Engineer: The target is the ATP-dependent dethiobiotin synthetase BioD from Marinobacter nauticus.

Target sequence: MAKHTFFVTGTDTGVGKTIVSAAILEAAKAAGKRTLAMKPIASGCDQTPEGLRNEDALMLQAAITEKLPYDTINPIALEPAIAPHVAAQQAGKQVTAQRIVGFCRGMQIRPADLLLIEGAGGWRVPLNDRETYAAVPGELKLPVILVVPLQLGCINHAMLSAEAIRADGLVVAGWVGNHPEEQVMSCEQDTLNYLSTHLGAPCLGVLPWLENTDTAEMPAILSRYLNITPLIEN

Starting minibinder sequence: SDELKKILEDFLKQLRELLEEMEAIKKAGGENAEEKMYKVIDKILILVYEFFDKYDKYEQKQKQKKKQQ

Analyst: All structures and outcomes here are computed predictions, plausible but not confirmed by measurement.

Engineer: What happens with Y to W at position 38 of the binder and D to Y at position 53?

Analyst: Predicted binding is weaker, so the starting design remains the running best. Binder Y38, on the second helix, rests against target R110 and P111 and hydrogen-bonds to R110 through its backbone, while binder D53 only grazes target K93. The variant has no reliable placement on the target. Either larger ring might be hard to accommodate, but their effects cannot be separated.

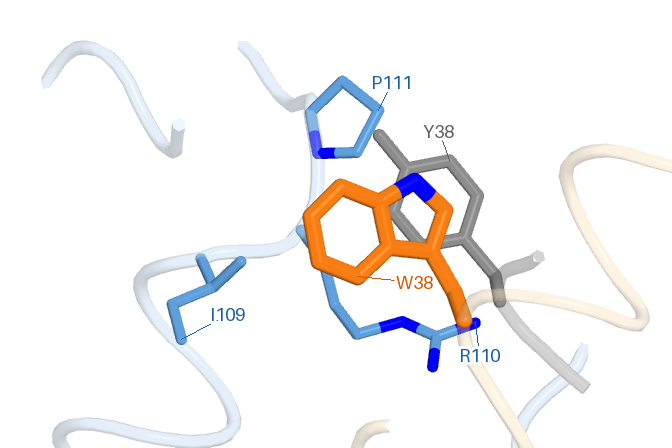
Y to W at binder position 38, with the old side chain gray, the new one orange, and target I109, R110 and P111 blue. Dashes in these pictures mark polar contacts in a single prediction; only those that persist from model to model count as bonds in the text.

Engineer: What about M to K at position 37, I to L at position 46 and Q to A at position 60?

Analyst: Predicted affinity is about the same, and the replacements are not kept. Binder K37 brushes target I109, but L46 loses a faint touch on target P69 and D71, and the short A60 no longer reaches target G92. Elsewhere, binder Y49 gains a hydrogen bond to the backbone of target D71, while binder Y38 loses its bond to target R110. The gains and losses appear to cancel.

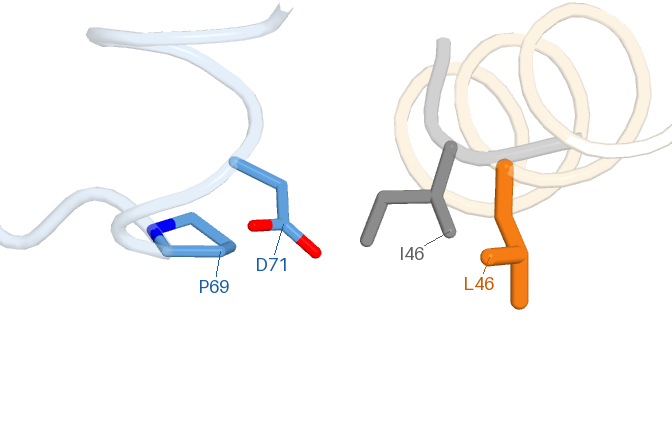
I to L at binder position 46, with target P69 and D71.

Engineer: And Y to L at position 38 with Y to F at position 49?

Analyst: This variant ranks level with the running best, which stays. Binder L38 keeps the tyrosine's contacts with target R110 and P111, so these seem not to need a ring. Binder F49 still lies against target P75 and F103 but lacks the hydroxyl that bonded to target K93. That bond may be dispensable, or a new salt bridge between binder E34 and target R34 may compensate.

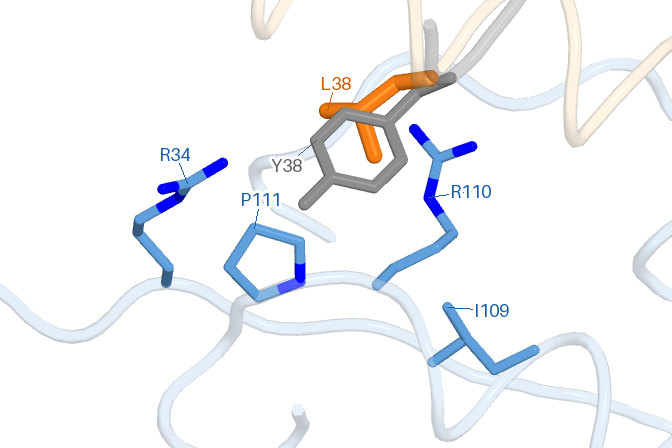
Y to L at binder position 38, with target R34, I109, R110 and P111.

Engineer: Suppose Y to L at position 38 comes with F to N at position 52.

Analyst: Predicted affinity falls, and the pair is dropped. Binder F52 normally lies against target R99 and F103, whereas this variant has no dependable bound arrangement. Since L38 is tolerated in the previous variant, suspicion falls on N52. A small polar amide is probably a poor substitute for a ring that covers another ring and the flank of an arginine.

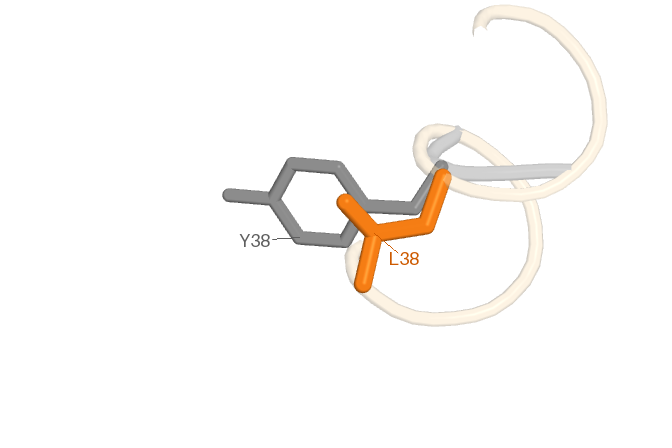
Y to L at binder position 38, with the old binder laid onto the new pose.

Engineer: How do F to W at position 52 and D to T at position 56 fare?

Analyst: The pair is computed to be unfavorable and is set aside. In the running best, binder D56 forms a salt bridge with target R99 and hydrogen bonds with target Q94, including its backbone. Threonine has no charge for that bridge, and tryptophan may crowd the space beside target F103. The variant's position is too uncertain to tell which matters.

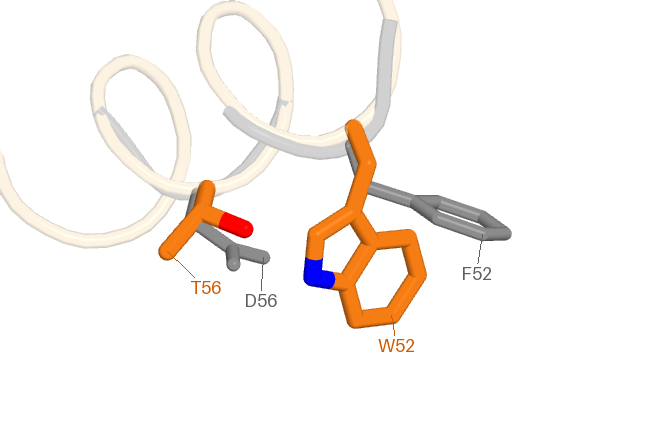
D to T at binder position 56 and F to W at position 52, with the old binder superimposed on the new pose.

Engineer: What comes of L to F at position 45 and E to D at position 59?

Analyst: Predicted affinity rises, making this the running best. Binder F45 keeps the leucine's contacts with target T72 and G106 and adds F103, plausibly filling that patch more fully. Binder D59 hydrogen-bonds to target Q94, which the longer glutamate only skims. Either replacement could be responsible. The salt bridge from binder E34 to target R34 also appears, while binder Y49 loses contact with target F103 and binder Y38 loses its backbone bond to target R110.

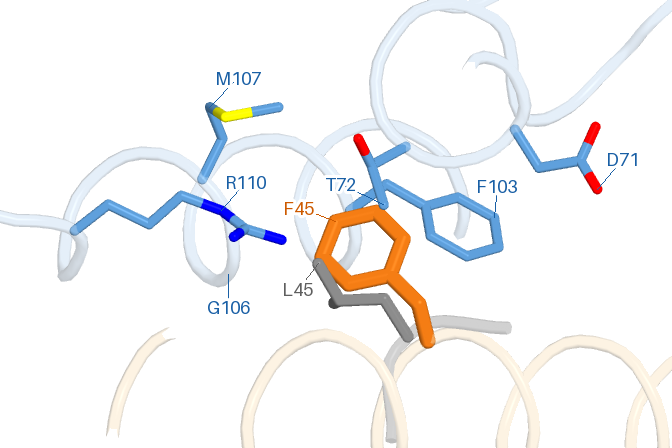
L to F at binder position 45, with target D71, T72, F103, G106, M107 and R110.

Engineer: From there, what about D to M at position 42 and Y to V at position 49?

Analyst: Predicted binding is far weaker, so neither is kept. Binder D42 sits against target P69 and pairs with the positive charge of target R110, while binder Y49 covers target P75. No trustworthy complex emerges for the variant. Methionine cannot form the salt bridge, and valine may be too short to replace the ring.

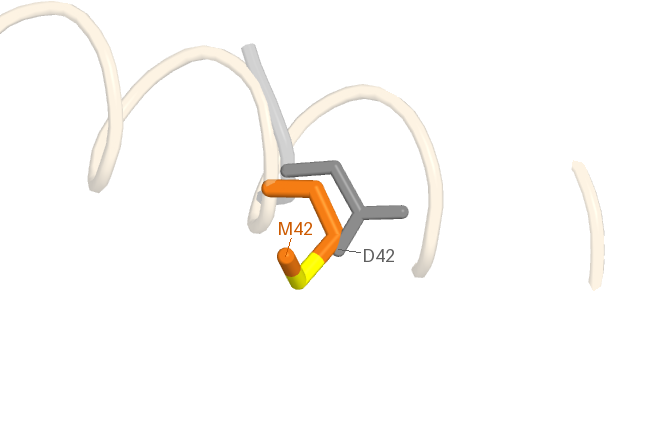
D to M at binder position 42, with the old binder overlaid on the new pose.

Engineer: And D to V at position 42 with Y to L at position 49?

Analyst: Predicted affinity falls sharply, and the running best stands. Again the binder cannot be placed with confidence. Both variants remove the acid facing target R110, which suggests that this charge pair matters, though both also replace binder Y49.

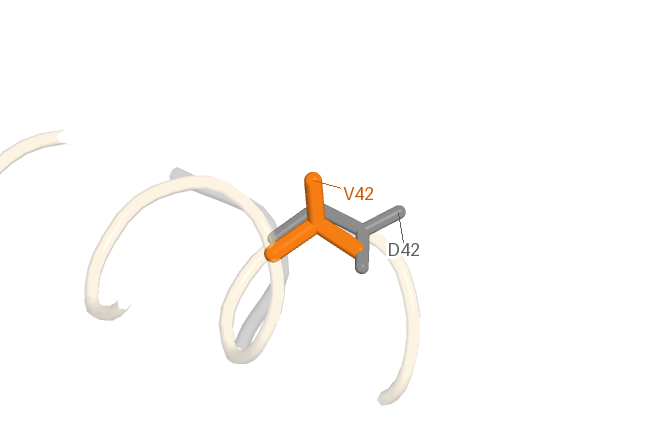
D to V at binder position 42, with the old binder laid onto the new pose.

Engineer: What do I to G at position 41 and K to R at position 65 do?

Analyst: Predicted affinity increases greatly, and both pass into the running best. Binder I41 presses against target I109 and R110, whereas G41 makes a backbone hydrogen bond to R110. Binder M22, on the first helix, now meets target I109, binder M37 meets target P111, and binder Y38 hydrogen-bonds to target R34. Glycine usually costs helix stability, but removing the side chain may let the helix settle closer here. Binder position 65 has no persistent contact before or after, though no variant separates the two replacements.

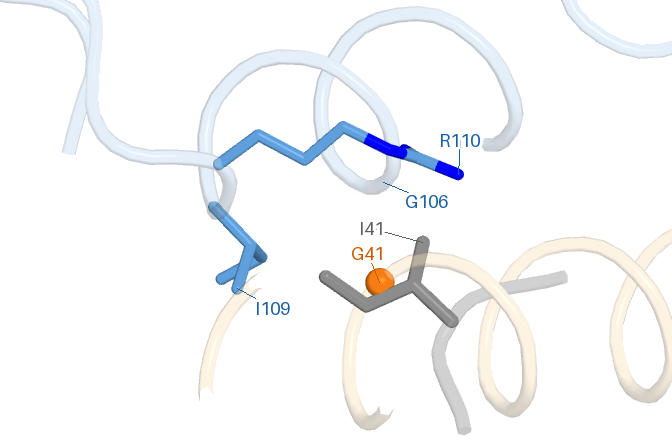
I to G at binder position 41, with target G106, I109 and R110.

Engineer: How about V to K at position 48 and F to E at position 52?

Analyst: That variant ranks far worse and is discarded. Binder V48 and F52 both lean on target F103, and with the replacements no convincing bound structure is found. Charged groups are costly to bury against a nonpolar surface, which is a likely explanation even with target R99 nearby as a possible partner for glutamate.

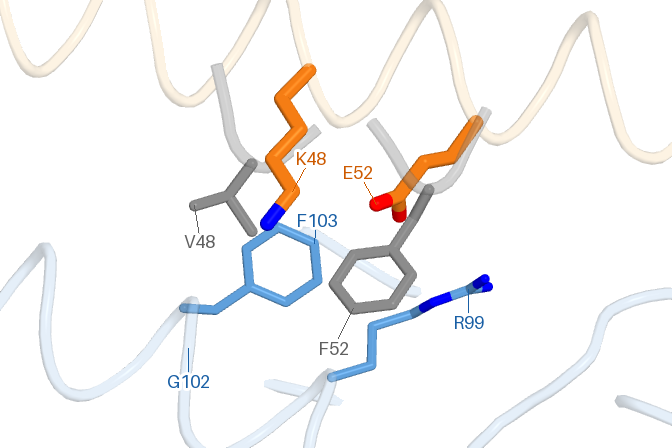
F to E at binder position 52 and V to K at position 48, with target R99, G102 and F103.

Engineer: What follows from M to K at position 22, M to Y at position 37 and Y to T at position 49?

Analyst: Predicted binding is much weaker, leaving the running best unchanged. Binder K22 retains target I109 and adds target M1, while binder position 37 trades target P111 for I109. Binder Y49 lies against target F103 in the running best, but the small, polar T49 hardly reaches it. Binder Y38 also loses packing against target R34, L36 and E66, despite a new hydrogen bond to E66. Looser packing in both places may explain the result.

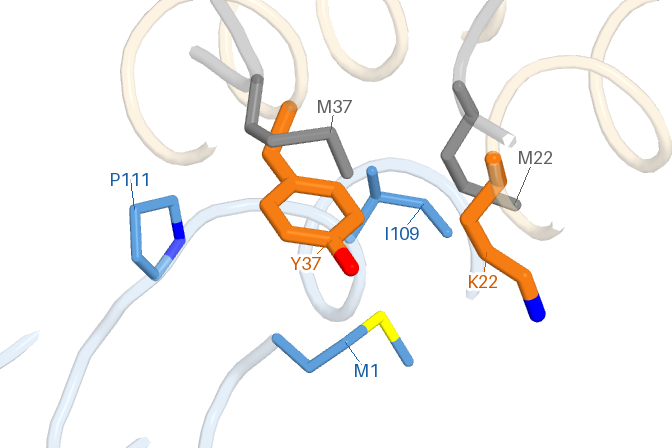
M to Y at binder position 37 and M to K at position 22, with target M1, I109 and P111.

Engineer: And M to V at position 37 with V to F at position 48?

Analyst: The pair is computed to be strongly unfavorable and is not carried forward. Binder V37 still contacts target P111, and binder F48 reaches target G102 as well as F103. However, binder Y49 loses target F103, binder Y55 loses target Q94, and binder Y38 no longer packs against target R34. The larger ring may displace its neighbors, but the contacts do not clearly account for so large a drop.

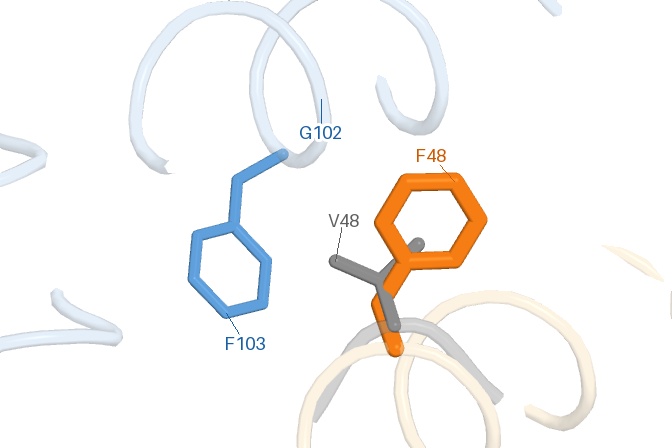
V to F at binder position 48, with target G102 and F103.

Engineer: What about E to K at position 50 and Q to V at position 60?

Analyst: Predicted affinity is essentially unchanged, so the running best stays. Binder position 50 makes no lasting contact with either charge. Binder Q60 hydrogen-bonds to the backbone of target G92, which V60 merely brushes, so this peripheral bond seems to contribute little.

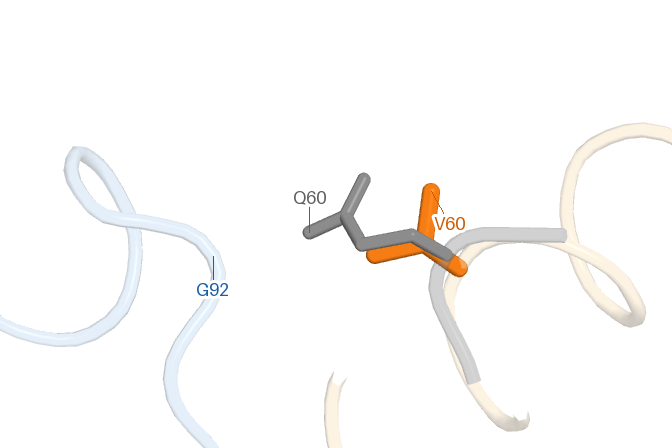
Q to V at binder position 60, with target G92.

Engineer: How do Y to N at position 38, K to Q at position 39 and Y to I at position 49 fare?

Analyst: Predicted binding is stronger, and this becomes the running best. Binder N38 gives up the tyrosine's broad contacts, only grazing target R110 and P111, and position 39 stays off the interface. Binder I49 nestles against target D71, P75 and F103, where the tyrosine meets only F103. The binder shifts, bringing its F45 against target G106 and M107 and its D42 against target P69. Binder M22, M37 and G41 lose their respective contacts with target I109, P111 and R110. A better fit around target F103 may outweigh those losses, but no single replacement can take the credit.

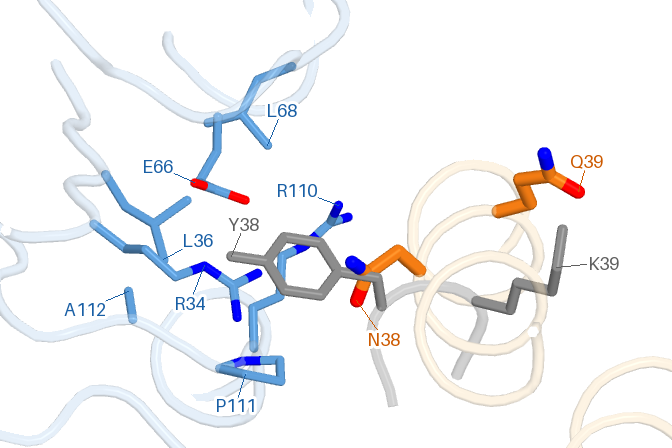
Y to N at binder position 38 and K to Q at position 39, with target R34, L36, E66, L68, R110, P111 and A112.

Engineer: Which design is best overall?

Analyst: That variant, which ranks far better than the start and has a confidently predicted interface. It carries N38, Q39, G41, F45, I49, D59 and R65.

Final sequence: SDELKKILEDFLKQLRELLEEMEAIKKAGGENAEEKMNQVGDKIFILVIEFFDKYDKYDQKQKQRKKQQ

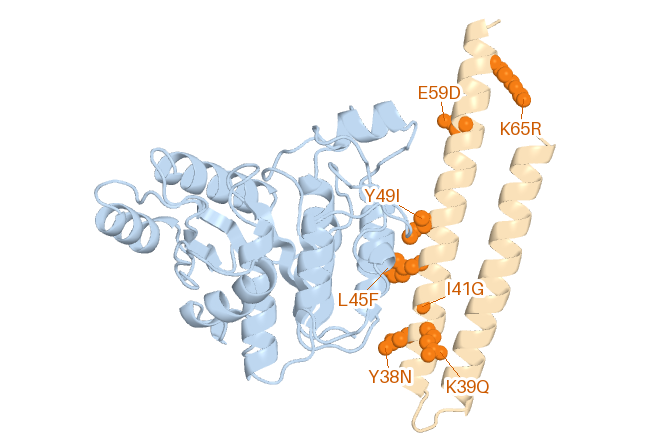
The whole final complex, with the target pale blue, the binder pale orange, and side chains that differ from the start as orange spheres.

Engineer: What does this target want from a binder?

Analyst: The predictions favor a nonpolar face on the second helix, with binder F45, V48, I49 and F52 gathered around target F103. Acids flank it: binder E34, D42 and D56 pair with target R34, R110 and R99, respectively, and binder D56 and D59 hydrogen-bond to target Q94. Minimal bulk appears to suit binder position 41, and neither 38 nor 49 has to be aromatic.

The predictions disfavor variants that remove the acid at binder position 42 or 56, replace F52 with a polar or larger residue, or put charge or bulk at 48. Variants with valine, leucine or threonine at 49 also rank far worse. All these replacements come with others, so each preference remains an inference.